# Side-chain replacements in a minibinder against a beetle poly(ADP-ribose) polymerase

Target, a poly(ADP-ribose) polymerase from a sap beetle (Nitidulidae), possibly a single domain: MNDLSSGIESLQLSSRSVEETKIIRKNHAFLRDVLLFAPEFGSWKNQTFDKPFHLVLGKFPSVNERFDGTMRLRNYTVQNVVRVENPFLLAQYYLKKIQIEKRNATVGEKKYFHGTKGHNVVPICLNNFNWRKVVTGKFGHGISFSPRSDYSRHSCSFMFNLEKSEIKKYLFAYDNEISDYYYAMFYVKVLQGNEHYGSHHTFVPNPGYDTTTNGKGTVYVKYEDAEFYPEYIVLMT

Starting design, a minibinder of 74 residues: GLTEEQKLSEKIADQAEELMKELGEDDDEDAKALKKAYDAFKKTGYDTKENISKKEDLFLQIAQAMIRIQQKQQ

Computed backbone of the complex, before any changes:
Amino acid sequence: MNDLSSGIESLQLSSRSVEETKIIRKNHAFLRDVLLFAPEFGSWKNQTFDKPFHLVLGKFPSVNERFDGTMRLRNYTVQNVVRVENPFLLAQYYLKKIQIEKRNATVGEKKYFHGTKGHNVVPICLNNFNWRKVVTGKFGHGISFSPRSDYSRHSCSFMFNLEKSEIKKYLFAYDNEISDYYYAMFYVKVLQGNEHYGSHHTFVPNPGYDTTTNGKGTVYVKYEDAEFYPEYIVLMT
Amino acid sequence: GLTEEQKLSEKIADQAEELMKELGEDDDEDAKALKKAYDAFKKTGYDTKENISKKEDLFLQIAQAMIRIQQKQQ
């Protein structure tokens, strides 16, 4: 249950030189302590903290299965799934989850799709979604998500080439050829919390609520930092 | 004695103090939030259920501010 002692022992073994960059060393130690609350971190075998985030190509069948199971048009195929390994965003997500758990009985952790343009992929991986940049929204002025890949496909545009994009410099231990053009769609962990119906007049949820919805189970809108984590990128054609 | 979670909170508060020394007086909003939460954390004891809950809230504020500062330092 408590992995803290294991994490502490690891940090003690890795503390080699105090004369190295002290701020960076302390930042890594603290970040590892917070990430003891994040089960996903245990599976990040190649995390070295040398970049703001890493992109790891892998076989993530549950992501593929969820994509295929909700793509009604069947004219898009998952070619690759990439895991986003950003320890700062993951730590912020779990600190927010703990905070919500203290004030609410139910967190309602969900996984949803978010379609976006190719040029937004790196900024989202680096800094997360930014709800403050949303100008309009039929069900509220926040970041929209959907449990359905076909619904989120409507927001995807402009295929991108992996080899030509800034995404390539974040691929960790990349040994496969990814030379084609793809649409990109995020598969996102979301702290749903309490929900109510939203409209284009909604700029913030009612007191006691965290999420707005279209009432049809296809749109969920979030308004607070760190209540989502962009865990996977689905590359599709 | 302190619980294991309270020991972790005190360890992280010590790290927060070190970070604040390195930042000095900083107009950054996250640095201000860190100092405010840290000062309140040190003033709050473990002597009542209310104070324990308050200290947990302050710990979360400390940790959140530290992570935002560290992310900006990358």
């Amino acid at each position: 249950m408590n992995d803290l002692s294991s994490g502490i022992e690891s940090l003690q073994l890795s503390s080699r030189s105090v004369e190295e960059t002290k701020i960076i060393r302390k930042n890594h130690a603290f970040l590892r302590d917070v990430l003891l609350f994040a089960p996903e971190f245990g599976s990040w075998k190649n995390q070295t903290f040398d970049k703001p985030f890493h992109l790891v190509l892998g076989k993530f069948p549950s992501v593929n299965e969820r994509f295929d199971g909700t793509m009604r048009l069947r004219n898009y195929t998952v070619q690759n799934v990439v895991r986003v390994e950003n320890p700062f965003l993951l730590a912020q997500y779990y600190l927010k989850k703990i905070q919500i758990e203290k004030r609410n009985a139910t967190v309602g952790e969900k996984k949803y799709f978010h379609g976006t343009k190719g040029h937004n992929v790196v900024p989202i991986c680096l800094n997360n979604f930014n709800w403050r940049k949303v100008v309009t929204g039929k069900f509220g002025h926040g970041i929209s998500f959907s449990p359905r890949s076909d619904y989120s496909r409507h927001s995807c545009s402009f295929m991108f080439n992996l080899e030509k994009s800034e995404i390539k410099k974040y691929l960790f231990a990349y040994d496969n050829e990814i030379s084609d053009y793809y649409y990109a769609m995020f598969y996102v962990k979301v702290l749903q919390g309490n929900e109510h119906y939203g409209s284009h007049h909604t700029f913030v949820p009612n007191p006691g609520y965290d999420t707005t919805t279209n009432g049809k189970g296809t749109v969920y809108v979030k308004y607070e930092d760190a209540e989502f984590y962009p865990e996977y990128i689905v590359l599709m054609t | 004695g302190l619980t294991e979670e309270q020991k972790l909170s005190e360890k992280i508060a010590d790290q927060a103090e070190e970070l604040m020394k390195e930042l000095g007086e900083d107009d950054d909003e996250d640095a201000k939030a860190l100092k405010k939460a840290y000062d309140a954390f040190k003033k709050t004891g473990y002597d009542t259920k209310e104070n324990i809950s308050k200290k947990e809230d302050l710990f979360l504020q400390i940790a959140q501010a530290m992570i935002r500062i560290q992310q900006k330092q990358q």

The site is mostly helical. Target residues F30, F88, A91, L95 and I98 form a hydrophobic surface, with the polar N27, Q92, Q99 and K102 around it. The binder lays its third helix along this surface, while its first helix reaches target I23, K26, F30, D33 and F37. All structures and outcomes here are computed predictions, and none has been measured. Each round makes its replacements in the running best and is judged against it.

## The third helix and the neighbouring first helix

Round 1 introduces E18N+I67Y, and the variant ranks far lower than the starting design. Binder E18 only grazes target K26, whereas I67 sits among target F30, F88, A91 and Q92. The variant cannot be placed with confidence, so its contacts are unknown. A tyrosine may be too large for so enclosed a position, although the pair does not separate its effect from that of E18N.

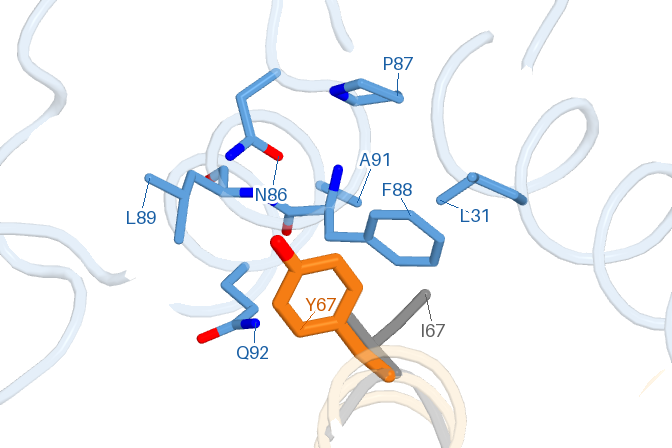
I67Y near target L31, F88, A91 and Q92, with the variant laid onto the earlier pose; in the close-ups the old side chain is gray, the new one orange and the target's residues blue. The close-ups each come from a single predicted structure, whose polar contacts are dashed; the text counts only contacts that most of the models share.

With D57F, in round 2, the design is predicted to bind much more weakly. The binder's aspartate forms a salt bridge with target K102, and the phenylalanine that replaces it merely brushes target Q99. Hydrogen bonds from binder S53 to K102 and from binder Q64 to Q99 also disappear. A new salt bridge between binder E5 and K102 evidently does not compensate, which suggests that this polar region suits a carboxylate better than an aromatic ring.

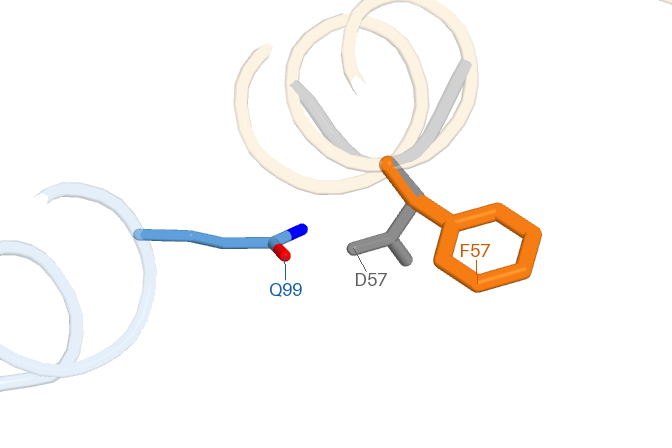
D57F beside target Q99, with the old binder laid onto the new pose.

Round 3 tests L8N+Q70S, which ranks higher and becomes the running best. Binder L8 rests on target D33 and F37, but N8 keeps no stable contact. Binder Q70 hydrogen-bonds to target N27 and lies against N27 and F30; the shorter S70 instead bonds to the backbone of N27 and to H28, and packs against F88.

The pose also shifts. Binder D57 exchanges target K102 for R103, binder E5 pairs with K102, binder S53 loses its hydrogen bond to K102, and binder L60 moves from target I98 to L95. A small hydroxyl side chain may let the third helix settle more favourably, but the gain belongs to the two replacements together.

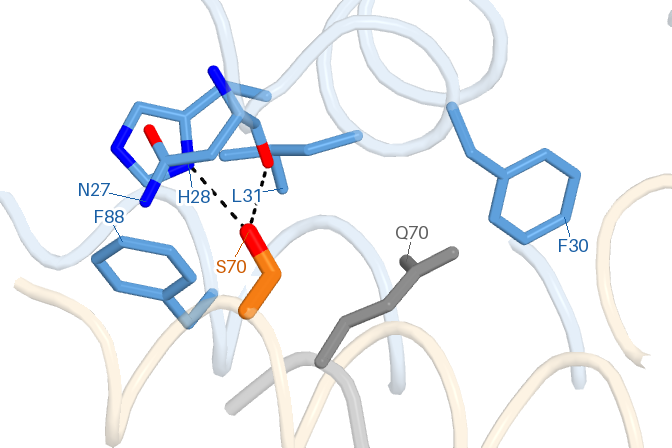
Q70S among target N27, H28, F30, L31 and F88.

The replacements of round 4, E4K+Q71N, give a much lower rank and no reliable pose. Binder E4 has no lasting contact with the target, while Q71 lies on target F88 and hydrogen-bonds to the backbone of target L126. Asparagine keeps the amide but is one methylene shorter and may fall short of that backbone. The charge reversal at position 4 could also contribute.

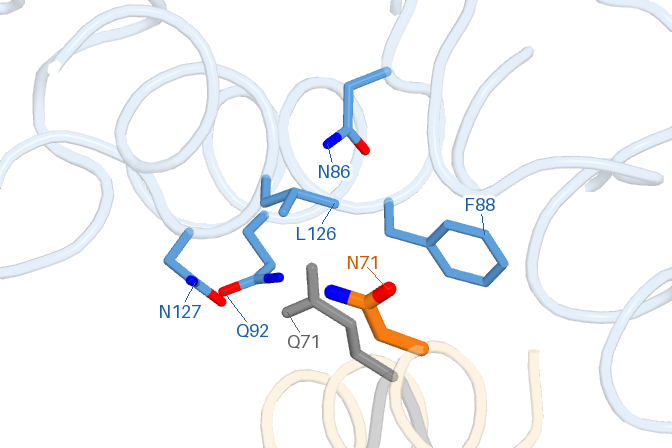
Q71N with target F88, Q92, L126 and N127.

In round 5, A63W is predicted to bind worse. Binder A63 touches target F30 and L95, and tryptophan extends this to V34, F37, Y94 and I98. The pose moves, however, and the salt bridges from binder E5 and D57 are lost, along with the bond from binder Q64 to the backbone of target Q92. New contacts from binder K11 and I12 to target D33, and from binder S53 to target K102, do not restore the rank. The ring appears to gain hydrophobic contact at the cost of displacing the helix.

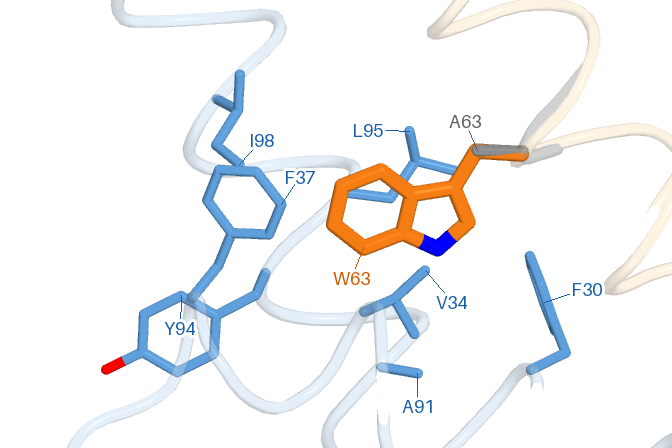
A63W against target F30, V34, F37, Y94, L95 and I98, with the old binder laid onto the new pose.

## The basic patch at target K102 and R103

Round 6 combines E5H+D57P and ranks far below the running best. Binder E5 forms a salt bridge with target K102, and binder D57 forms one with target R103 while hydrogen-bonding to target Q99. No dependable pose emerges for the variant. It removes negative charges facing a positive patch and puts a proline, which lacks a backbone amide hydrogen, inside the third helix. Either could explain the loss.

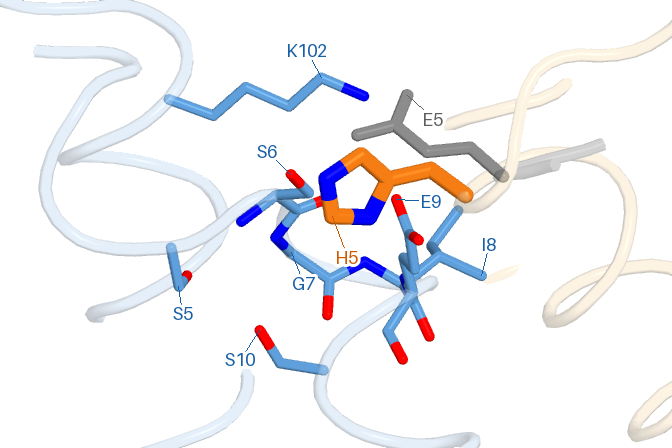
E5H near target K102 and residues S5 to S10, with the variant laid onto the earlier pose.

E56L follows in round 7, and predicted binding is much weaker. The binder's glutamate pairs with both target K102 and R103, whereas leucine can only lean on K102. The salt bridges from binder E5 and D57 go as well. Binder L60 slides from target L95 to I98 and binder Q71 gains a bond to target Q92, without rescuing the design. The acid at position 56 probably helps to hold the surrounding charged network in place.

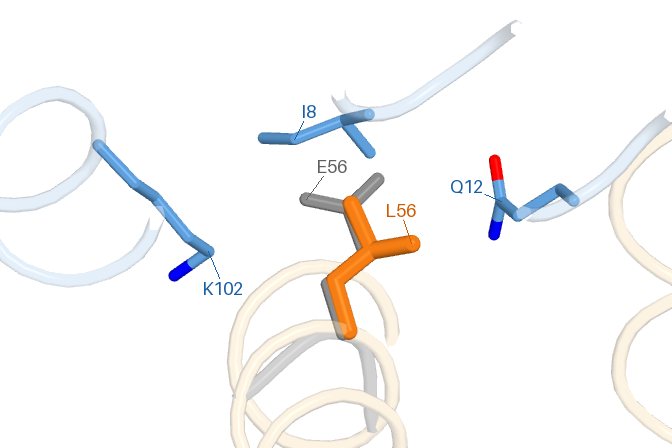
E56L with target I8, Q12 and K102, the old binder laid onto the new pose.

Round 8, S53A, leaves the rank essentially unchanged, and the running best stays as it is. Binder S53 has a backbone hydrogen bond with target R103, while A53 has no persistent contact. That interaction, and the serine hydroxyl, seem to add little in this pose.

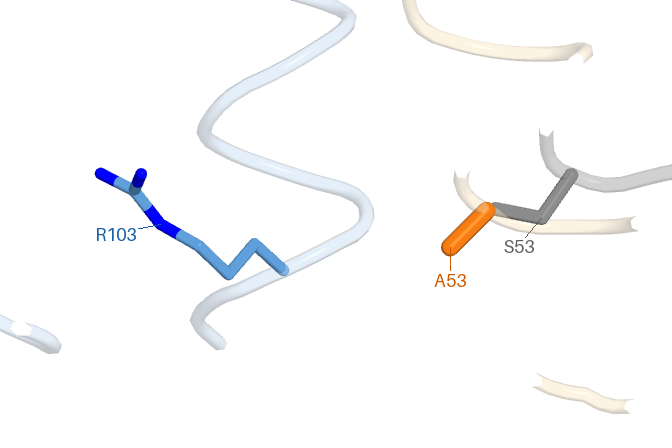
S53A beside target R103.

## The length of the third helix, from target K102 to F88

With L60N+Q71V, round 9 is predicted to bind far worse. Binder L60 packs against target L95 and Q99, and binder Q71 links target F88 with the backbone of L126. The variant's placement is too uncertain to read contacts from. Asparagine brings a polar group to a packing position, and valine cannot make the glutamine's side-chain hydrogen bond, so both are plausible causes.

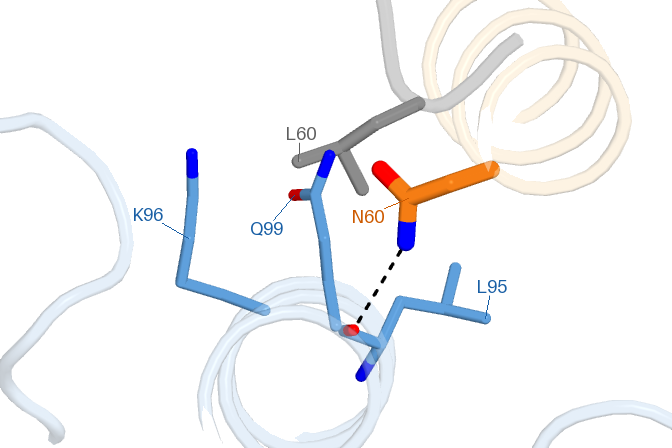
L60N with target L95, K96 and Q99.

Round 10 makes the single replacement A63Y, which ranks much lower. Where binder A63 fits against target F30 and L95, tyrosine yields no credible pose. Together with the tryptophan result, this suggests that the helix lies too close to the target here to accept an aromatic ring easily. The contacts do not explain why tyrosine fares worse than the larger tryptophan.

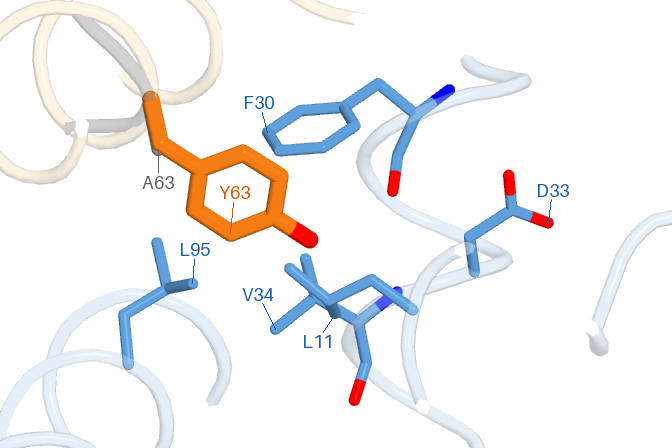
A63Y near target F30, D33, V34 and L95, with the variant laid onto the earlier pose.

For D57Q+Q64N, in round 11, the prediction is much weaker binding. Binder D57 gives up its salt bridge to target R103 and its hydrogen bond to target Q99, which Q57 scarcely reaches. Binder Q64 bonds to the backbone of target Q92 and packs against Q92 and L95, but N64 is left only skimming them. These conservative-looking replacements remove charge at one position and reach at the other, and their shares of the loss cannot be separated.

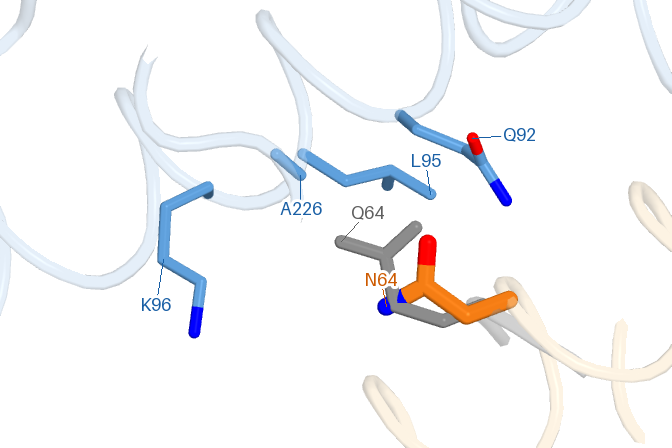
Q64N with target Q92, L95 and K96.

Round 12 brings E5G+E56N and a far lower rank. Binder E5 pairs with target K102, and binder E56 with K102 and R103; with both neutralised, the binder finds no convincing position. This agrees with the inference from E56L that position 56 needs its charge, although glycine may also destabilise the first helix.

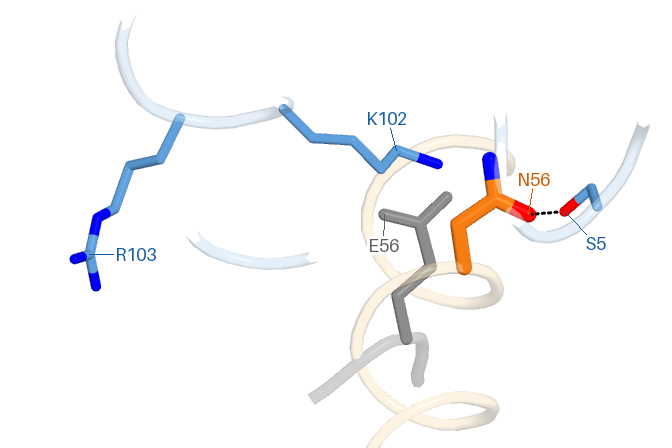
E56N with target S5, K102 and R103.

In round 13, L60Y+I67Q is predicted to bind far more weakly. Binder L60 lies against target L95 and Q99, and binder I67 is surrounded by target F30, L31, F88, A91 and Q92. The variant's pose is again unresolved. Tyrosine may crowd position 60, and glutamine would carry a polar amide into a largely hydrophobic pocket.

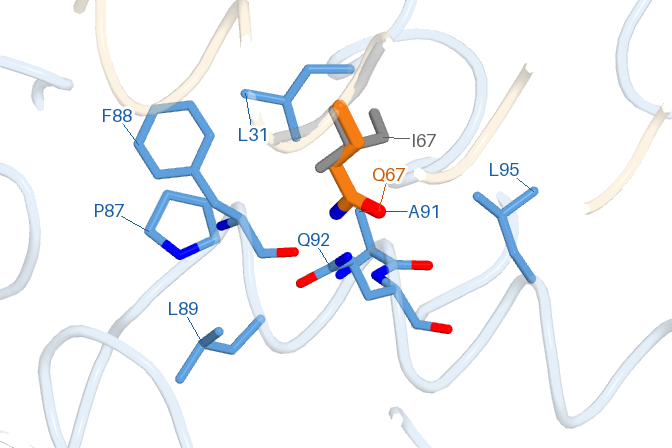
I67Q among target L31, F88, A91, Q92 and L95, with the variant laid onto the earlier pose.

Round 14 tries L60I, which is predicted to bind more tightly and becomes the running best. Leucine at this binder position touches target L95 and Q99, while isoleucine retains only Q99. Binder S53 now hydrogen-bonds to target K102 through both backbone and side chain, and binder D57 returns from target R103 to K102. Binder E5 loses its salt bridge, and binder Q64 its bond to the backbone of target Q92. The gain is not explained by added packing at position 60; the different branching may instead seat the helix better against K102.

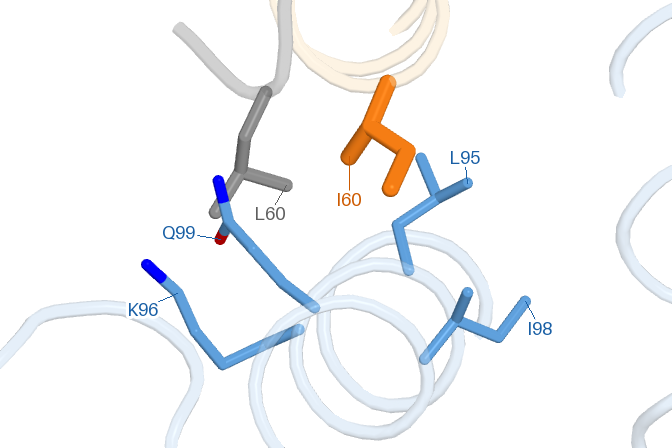
L60I with target L95, K96, I98 and Q99.

## The surface around target N27, F30 and F88

A63K+Q74Y, in round 15, ranks much lower. Binder A63 sits against target F30 and L95, and the terminal Q74 rests on target F88 while bonding to the backbone of target F49 and K51. No trustworthy pose is obtained. Lysine would put a long, charged side chain where larger residues have already fared poorly, and tyrosine removes the terminal residue's side-chain amide. Neither is tested alone.

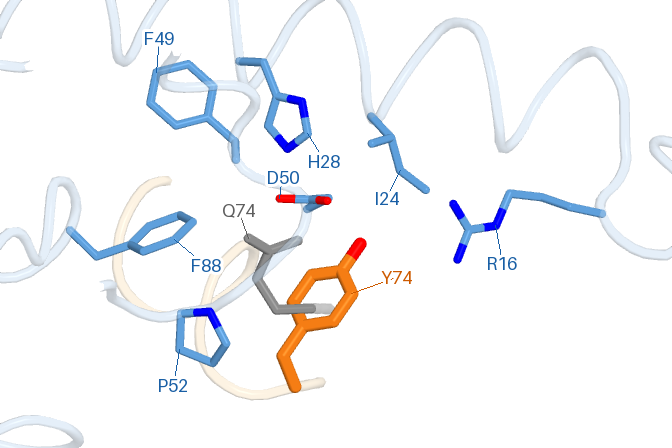
Q74Y near target R16, H28, F49 and F88, with the variant laid onto the earlier pose.

With L19K+I67V, round 16 is predicted to bind better, and both replacements are kept. Binder L19 hardly meets target I23 and N27, whereas K19 hydrogen-bonds to N27. Binder V67 keeps the isoleucine's contacts with target F30, L31, F88, A91 and Q92 despite being smaller. Binder S70 gains a hydrogen bond to N27 and packing on F88, and binder D57 packs against target K102. Binder A63 leaves F30, and binder Q64 loses a backbone hydrogen bond with Q92. The new polar contact, a closer fit at position 67, or both may account for the improvement.

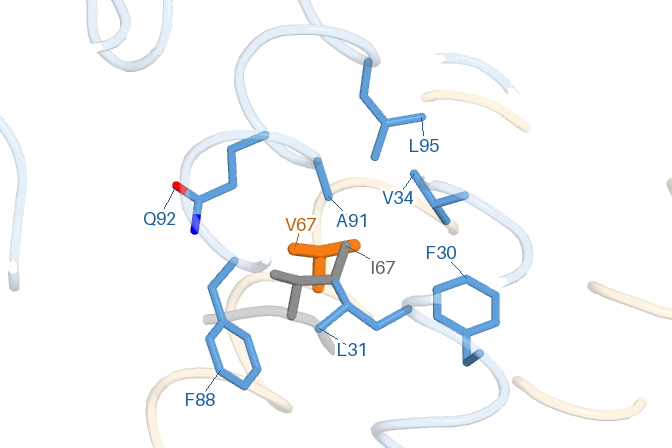
I67V among target F30, L31, F88, A91, Q92 and L95.

## The complete interface

The best design overall carries L8N+L19K+L60I+I67V+Q70S. It ranks far higher than the starting design, and its interface is predicted with confidence.

Final design: GLTEEQKNSEKIADQAEEKMKELGEDDDEDAKALKKAYDAFKKTGYDTKENISKKEDLFIQIAQAMVRISQKQQ

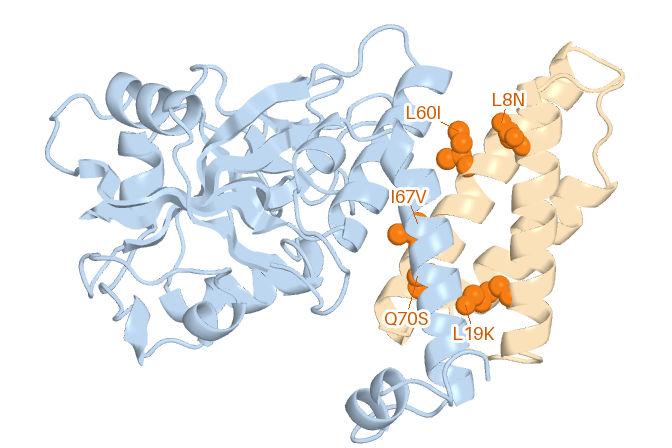
The whole final complex, with the target in pale blue, the binder in pale orange and the side chains that differ from the start as orange spheres.

Against this target, the predictions favour a closely seated third helix with compact hydrophobic side chains at its centre. On the binder, these are isoleucine at 60 against target I98 and Q99, alanine at 63 against L95, and valine or isoleucine at 67 in the pocket formed by F30, L31, F88, A91 and Q92. Binder I12 and M66 add further cover for target F30.

At one end, the predictions favour acids at binder positions 56 and 57, facing target K102 and R103, while the serine at 53 appears replaceable in the pose where it was tested. At the other end, they favour hydrogen-bonding groups of suitable length: serine at 70 and lysine at 19 towards target N27, and glutamine at 71 towards the backbone of L126. These preferences, like that for glutamine at 64, rest on paired replacements and are less certain.

The clearest things to avoid are hydrophobic replacements for the acids at 56 and 57 and aromatic rings at 63. The paired rounds also argue against tyrosine or amide side chains at 60 and 67, shortened glutamines at 64 and 71, and proline within the third helix. Extra contacts do not seem to help when the side chain that makes them moves the helix out of position.